A tryptophan on one of the target's helices sat in the middle of the site we are going to look at, with an arginine nearby. The target was a MnmC-like methyltransferase domain-containing protein from Planctomycetota.

Here is its sequence: MTGWKPIPRVGKQDAYPTFYPQPSPRMPIPVRETFPTDREDLIVQVTDDGSLTLVRAGSDDAFHSGCGAASETWHVYLRNCGVSERLGLRKPTRVLEIGLGTSMAMLMTLDAAVAQDTVLDYVAVETDWISAATLQYLKPRDWTSRPGPVDTYLHFRRSLPEKVPPGTYRWRFDARRNVTIEVADVRQWSHEAERPFDAIYYDPFCCESAPELWTSDCFRSMRRAIRDTGKLTTYSCSRPVRDALEQAGWQVQRVPGPVGGKREVIIASPV

And here is the helical minibinder we started from: MEENLARIARMSTEELRELRAEIKEEAEEARELAEELRPRGGEAARIAREAFMTSGDLNFLAMLIQARLNRRR

A model of the two together, with the target as the first chain:
């Protein structure tokens, strides 16, 4: 049993545990557990895959869908944006994230890069950078296979004030993995013109909460930041978002969303 | 509701530890196969990319299982 045959996508899925079954008939939506945080405006929600996210108290604005914060992050961002594959091939990888949120995508991406020993340059643009104290309510060590990424990130974040002024904040995890947090409005942020990104995670708050971030102008700015072979992915799949992307020079693919979540999400490729 | 997540939720702590161990072993086997095949190019390189993706998916599943084990303490 130790010798593996080649595993083509078609021929060998039956030999592995199936984590992502076929969609089943609709079940009643479960009541999701919540807990308070140190911020009166934020509560923790337990999502359906057991991972934790933040929700704004008194609204429907969650940082992740309730179907599974970690599952959404893995599926829509690490997997669909091609980052997991690129890191596994040990190709130096530059990632841009619009909307750092709970930092789950950044920490999962960093952990993957460390596991594969791949060069990573990660840039996140965020206006409300969650403090270390607030983040710890989410048990972020559960998001990574090793403690180093989370523990050193928390140390770095604690070295900064709870309300971080606009600016550029650089965290060198090690010689091969660097993270930059741009505390800024993405509409007023400029990227490094000489070093385009291989992948863009586009994850600000939804169009209802921040419509100004889902315009063709914003996506045109992203188009100038991406490599010709790169991808932009986002959980949103609404018609206005698809139209704005197309107007901005992106070819939009609608693809299946995470199991238990939205039916479709977006992969965008530059044209 | 996701049947695999429901099944994991009903498993005992010892069953989860065993499942996670099996998944980690399979992930490592997939990674090793991918490393073996990648330099051969052509069809072998395509299969290697699929094996790398499989290894990533399995490691993600192991992470979710570990998170459930952590919360049972």
């Amino acid at each position: 049993m130790t010798g593996w045959k080649p595993i083509p996508r078609v021929g060998k899925q039956d030999a592995y545990p199936t984590f992502y079954p076929q969609p089943s008939p609709r079940m009643p939506i479960p009541v999701r557990e919540t807990f308070p945080t140190d911020r009166e405006d934020l509560i923790v929600q337990v999502t359906d895959d057991g991972s934790l996210t933040l929700v704004r108290a008194g609204s429907d604005d969650a940082f992740h869908s309730g179907c599974g914060a970690a599952s959404e992050t893995w599926h829509v961002y690490l997997r669909n944006c091609g980052v997991s594959e690129r890191l596994g091939l040990r190709k130096p990888t530059r990632v841009l994230e619009i909307g750092l949120g709970t930092s789950m995508a950044m920490l999962m991406t960093l952990d993957a890069a460390v596991a594969q020993d791949t060069v990573l340059d990660y840039v996140a643009v965020e206006t409300d950078w969650i403090s270390a104290a607030t983040l710890q309510y989410l048990k972020p060590r559960d998001w990574t296979s090793r403690p180093g990424p989370v523990d050193t990130y928390l140390h770095f974040r604690r070295s900064l004030p709870e309300k971080v002024p606009p600016g550029t904040y650089r965290w060198r995890f090690d010689a091969r993995r660097n993270v930059t947090i741009e505390v800024a409005d993405v509409r007023q942020w400029s990227h490094e013109a000489e070093r385009p990104f291989d992948a863009i995670y586009y994850d600000p708050f939804c169009c209802e909460s921040a419509p100004e971030l889902w315009t063709s102008d914003c996506f045109r700015s992203m188009r100038r930041a991406i490599r010709d072979t790169g991808k932009l992915t986002t959980y949103s799949c609404s018609r206005p978002v698809r139209d704005a992307l197309e107007q901005a020079g992106w070819q939009v693919q609608r693809v299946p969303g995470p199991v238990g979540g939205k039916r479709e999400v977006i992969i965008a490729s530059p044209v | 509701m996701e049947e695999n997540l429901a099944r994991i939720a009903r498993m005992s702590t010892e069953e989860l530890r065993e499942l996670r161990a099996e998944i980690k072993e399979e992930a490592e086997e997939a990674r090793e196969l991918a490393e073996e095949l990648r330099p051969r190019g052509g069809e072998a390189a395509r299969i290697a990319r699929e094996a790398f993706m499989t290894s990533g998916d399995l490691n993600f599943l192991a992470m979710l299982i570990q998170a459930r084990l952590n919360r049972r303490r």

Every structure and binding outcome here came from computational prediction, not from measurement.

That tryptophan was Trp74. The starting binder met it with Asp57 and Phe60, both on its third helix, which ran from the target's Glu85 and Leu89 at one end to Asp142 and Trp143 at the other. Each trial edited the best design so far, which I'll call the incumbent.

We began with E2K, and where that edit was made, predicted affinity was preserved. The binder's Glu2, in the opening loop, had only grazed the target's Pro21, and lysine found no lasting partner as the pose shifted. There was apparently little to lose, and the incumbent stayed.

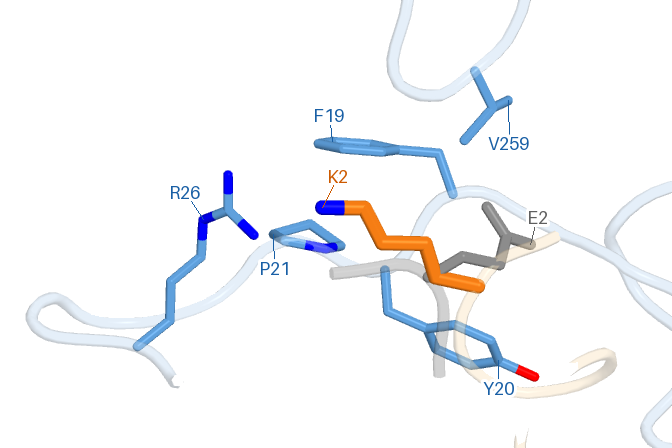
E2K near the target's Phe19, Pro21 and Val259, with the old side chain gray, the new one orange and target residues blue, as in all the close-ups. Only one of the repeated predictions is pictured each time, with dashes for its possible hydrogen bonds; the description keeps to bonds found in a majority of the models.

Our model estimated that F60Y greatly diminished binding. The binder's Phe60 had nestled against the target's Ala70, Ser71, Trp74 and Met108, and with tyrosine the binder could not be placed reliably. Tyrosine adds only a hydroxyl, so I would infer a snug, largely nonpolar pocket with no room or partner for it. Phenylalanine stayed.

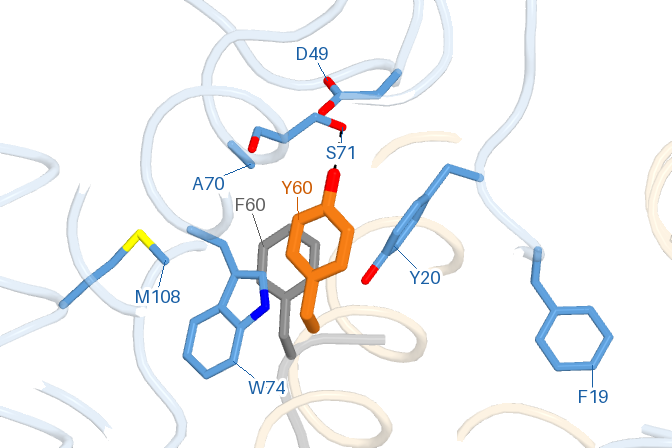
F60Y among the target's Ala70, Ser71, Trp74 and Met108.

Bearing M53Y, the binder was predicted to bind less strongly. Its Met53, on the third helix, had lain against the target's Arg79, while the tyrosine version gave no trustworthy pose. Perhaps a flexible chain could follow the arginine where a rigid ring could not. We kept methionine.

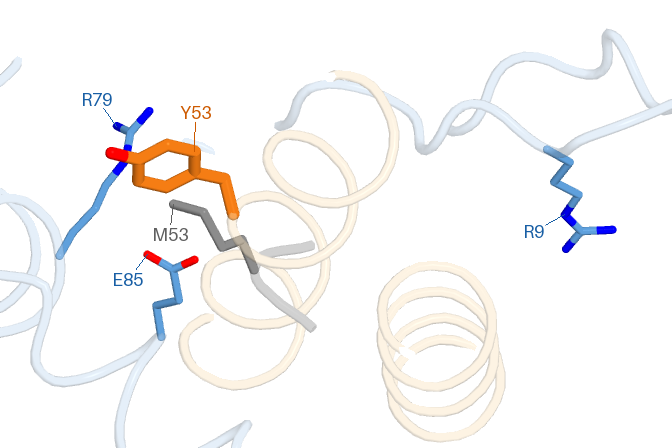
M53Y beside the target's Arg79 and Glu85.

Following I47T, the binder was expected to bind about as strongly as before. Neither isoleucine nor threonine at this third-helix position held on to the target. The pose moved, bringing the binder's Leu61 against the target's Trp4, but the incumbent stood.

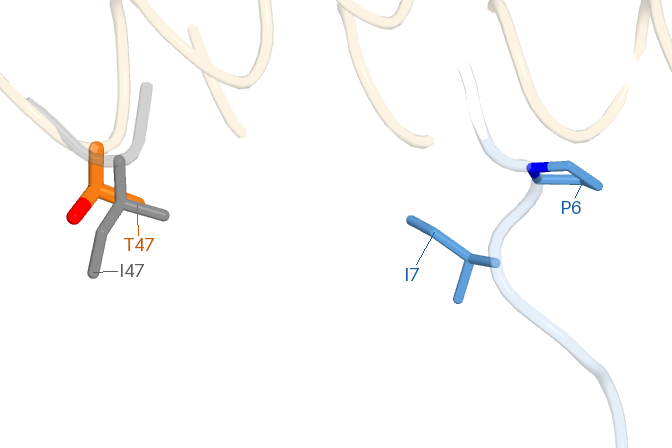
I47T with the target's Pro6 and Ile7.

With A67Q on the binder, predicted binding went up. Ala67, late in the third helix, had simply rested on the target's Asp142. Glutamine kept that contact and also hydrogen-bonded to the backbone of the target's Asp49. Its longer reach and amide tip plausibly paid off, even though the shifted pose left the binder's Arg71 near the target's similarly charged Lys139. This became the incumbent.

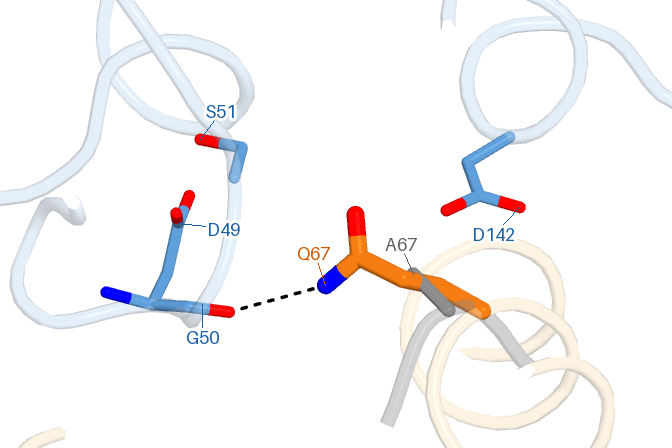
A67Q with the target's Asp49, Gly50, Ser51 and Asp142.

The complex bearing E2H, D57W and N70E together was likely far looser than the incumbent's. In the binder, Glu2 had brushed the target's Val259, Asp57 had formed a hydrogen bond to Trp74 and a salt bridge with Arg79, and Asn70 had hydrogen-bonded to Asp142. Now no dependable pose emerged. Losing the salt bridge could have hurt, as could setting a glutamate beside an aspartate, but this trial could not assign blame. All three edits were dropped.

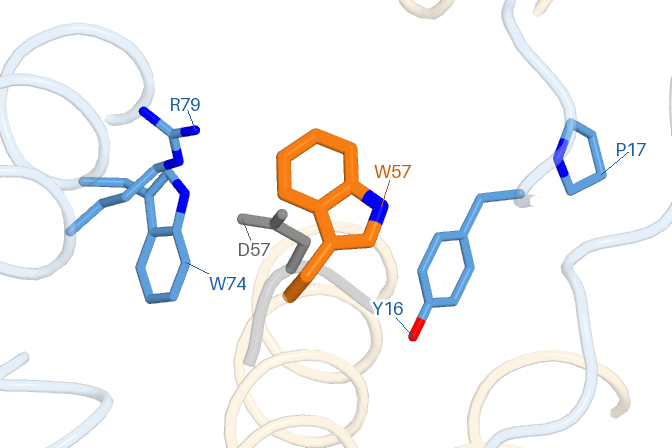
D57W, one of the three edits, near the target's Tyr16, Trp74 and Arg79.

Where R46E was made, predicted affinity climbed. Neither residue at this third-helix position made steady contact with the target, so direct contacts did not explain the gain. The pose did adjust, and the binder's Gln67 came to lie against the target's Gly50, so the effect may have been indirect. We carried the edit forward.

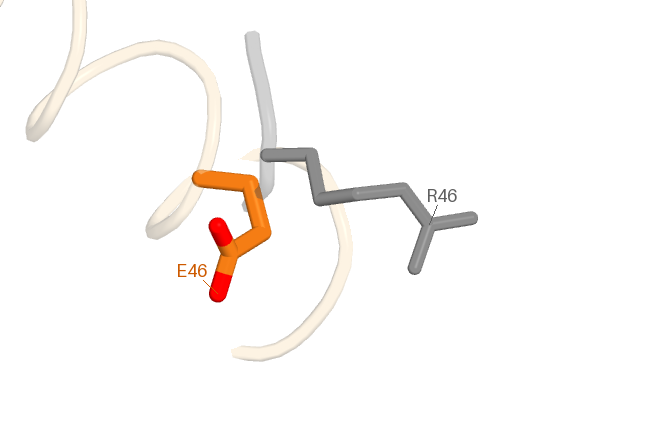
R46E, with no target residue close enough to be drawn.

Our model estimated that L5Y left binding essentially unchanged. In the incumbent's pose, Leu5 on the first helix no longer had a steady partner. The larger tyrosine reached the target's Asp49 as the pose shifted, but that touch brought no clear benefit, and the edit was not kept.

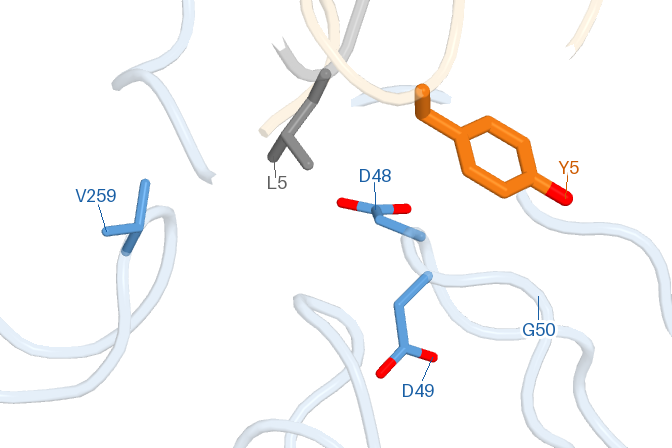
L5Y near the target's Asp48, Asp49 and Gly50.

Bearing D57L, the binder was predicted to bind far less strongly. This time position 57 changed alone, and no credible pose remained. Leucine is close to aspartate in size, but it can neither accept a hydrogen bond from the target's Trp74 nor pair with Arg79. That suggested the charged group was what counted, which would fit the earlier D57W result too. Aspartate stayed.

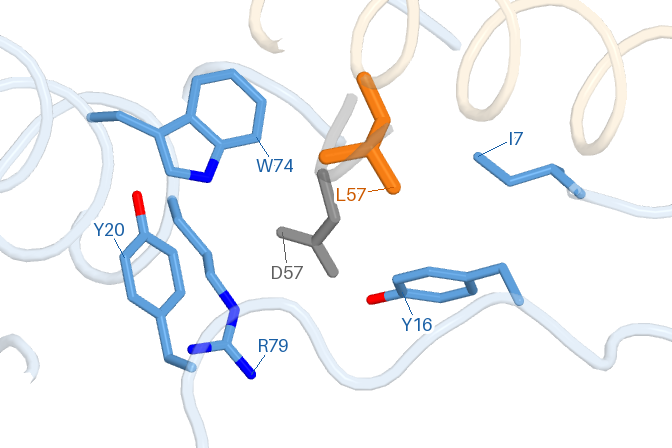
D57L beside the target's Trp74 and Arg79.

Following M63Y, the binder was expected to bind much more weakly. Its Met63, on the third helix, had leaned on the target's Trp143, and with tyrosine the placement became uncertain. An aromatic ring can be a good neighbour for tryptophan, but here the space probably suited a slimmer, more pliable chain. The incumbent remained.

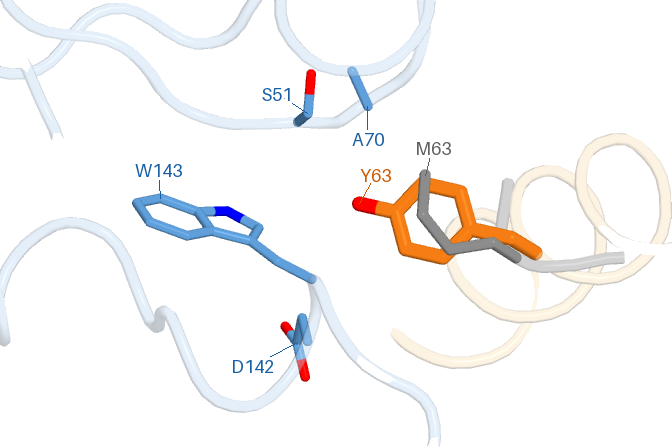
M63Y near the target's Ser51, Ala70, Asp142 and Trp143.

With E22M on the binder, predicted binding was flat. The pose shifted, but this second-helix position had no persistent target contact as either glutamate or methionine. The new nonpolar chain seemed to have nothing to grip, and we left it behind.

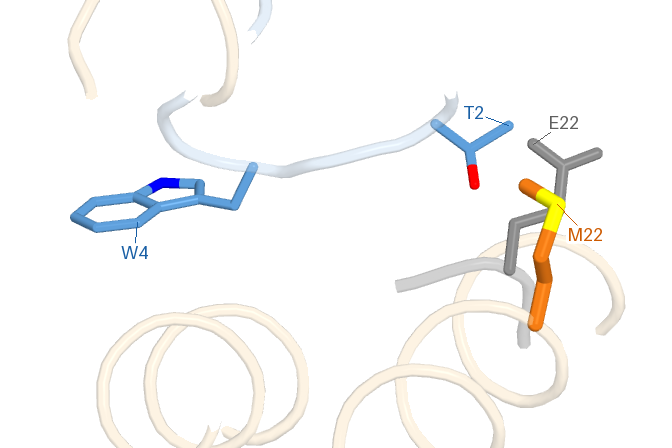
E22M with the target's Thr2 and Trp4.

The complex bearing L5Y, I8F and R49S was likely tighter than the incumbent's. On the binder's first helix, Tyr5 lay against the target's Asp49 and Gly50, while Phe8 gave up the contact Ile8 had made with Phe19. On the third helix, Ser49 replaced an arginine's salt bridge to the target's Glu85 with a hydrogen bond. As the pose moved, the binder's Leu19 met the target's Met1, and its Gln67 left Ser51. Since L5Y alone had been neutral, the other edits or the combination presumably mattered, but none could be singled out. All three entered the incumbent.

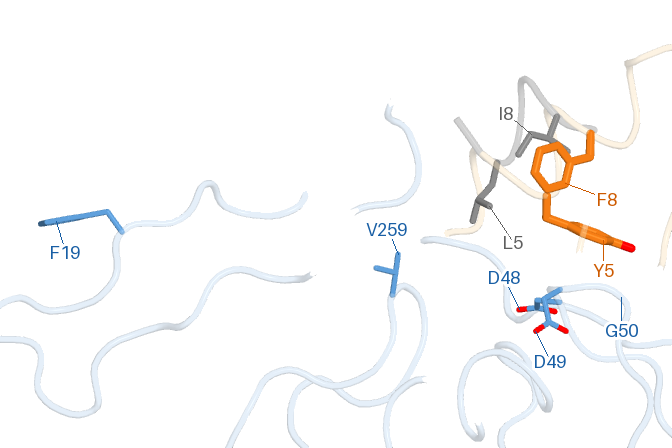
L5Y and I8F near the target's Phe19, Asp49 and Gly50.

Where R71I was made, predicted affinity fell sharply. The binder's Arg71, at the end of the third helix, had formed a salt bridge with the target's Asp142 and a hydrogen bond to the Gly50 backbone. Isoleucine held no contact, and in the altered pose the binder's Met53 slid from Arg79 to Glu85, while its Leu19 lost Met1. The arginine's bonds seemed to outweigh any repulsion from the target's Lys139, and it stayed.

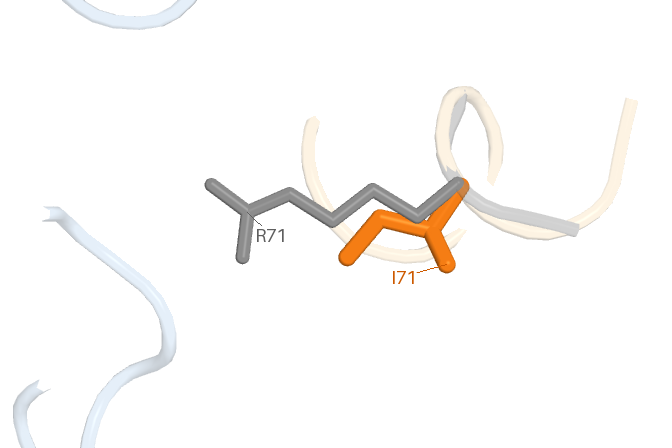
R71I, with the old binder laid onto the new pose and no target residue close enough to be drawn.

Our model estimated that F52I boosted binding. The binder's Phe52, on the third helix, had covered the target's Glu85, Gly88 and Leu89. Isoleucine kept the first two and let go of Leu89, so the gain did not come from touching more. Possibly the smaller side chain let the two helices settle together more comfortably as the pose adjusted. This became the incumbent.

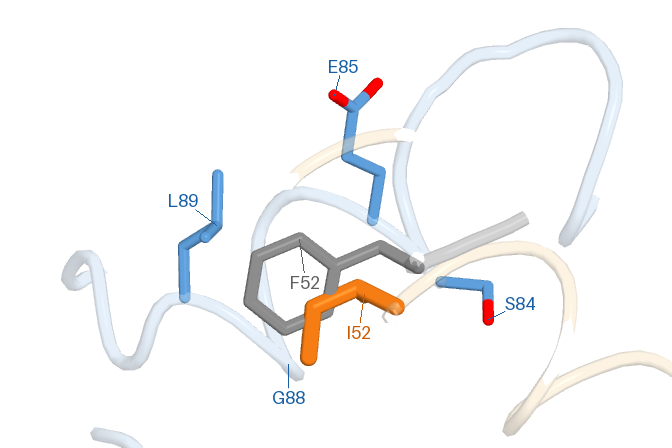
F52I against the target's Ser84, Glu85, Gly88 and Leu89.

Bearing L33F, the binder was predicted to bind with much the same strength. Its Leu33, on the second helix, had by then no steady contact, whereas phenylalanine reached the target's Met1 and Trp4 in a shifted pose. Those residues lie at the very start of the chain, which may be too mobile to offer much purchase. Leucine stayed.

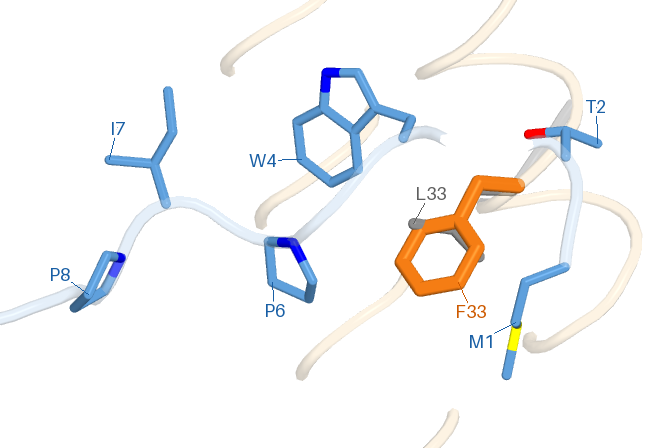
L33F near the target's Met1, Trp4 and Pro6.

Following E50L, the binder was expected to bind about as well as before. This third-helix position did not engage the target with either side chain, which probably explained the indifference. The incumbent was unchanged.

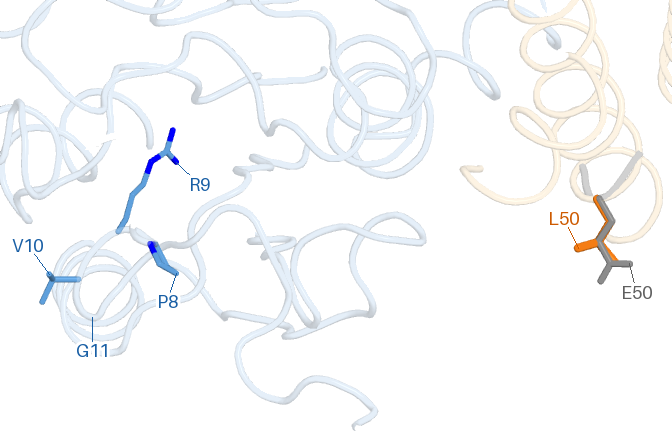
E50L with the target's Pro8, Arg9 and Val10.

The best design overall therefore carried L5Y, I8F, R46E, R49S, F52I and A67Q. It was predicted to bind far better than the start, with a confidently modelled interface.

Here is its sequence: MEENYARFARMSTEELRELRAEIKEEAEEARELAEELRPRGGEAAEIASEAIMTSGDLNFLAMLIQQRLNRRR

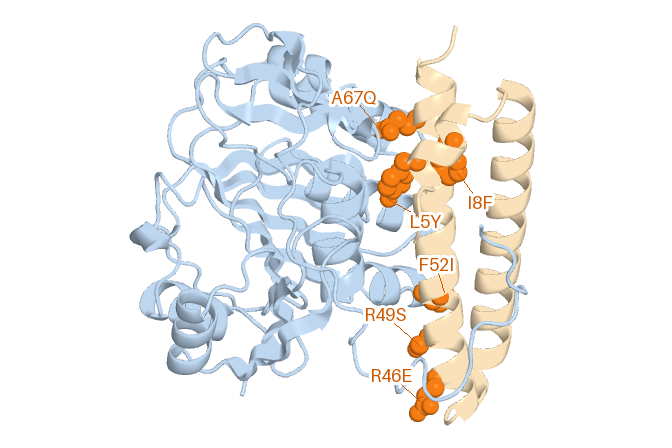
The whole final complex, with the target pale blue, the binder pale orange and side chains that differ from the start as orange spheres.

So what did this target want? The predictions favored a binder whose third helix carried the interface. At the centre, they favored phenylalanine at 60 for the pocket beside the target's Trp74, and aspartate at 57 to bond with Trp74 and Arg79. Flexible methionines at 53 and 63 suited the target's Arg79 and Trp143.

Toward the end of that helix, they favored long polar side chains: glutamine at 67 for the target's Asp49 backbone, and arginine at 71 for Asp142 and the Gly50 backbone. The binder's Asn70 also bonded to Asp142, though it was never tested alone. At the other end, isoleucine at 52 was preferred to phenylalanine against the target's Glu85 and Gly88, and glutamate at 46 helped without touching the target. The binder's Tyr5, Phe8 and Ser49 were supported only as a set.

The things to avoid, by these predictions, were tyrosine at 53, 60 or 63, and nonpolar replacements for the charges at 57 and 71. Adding hydrophobic side chains around the edges, at 22, 33 or 50, brought no computed gain.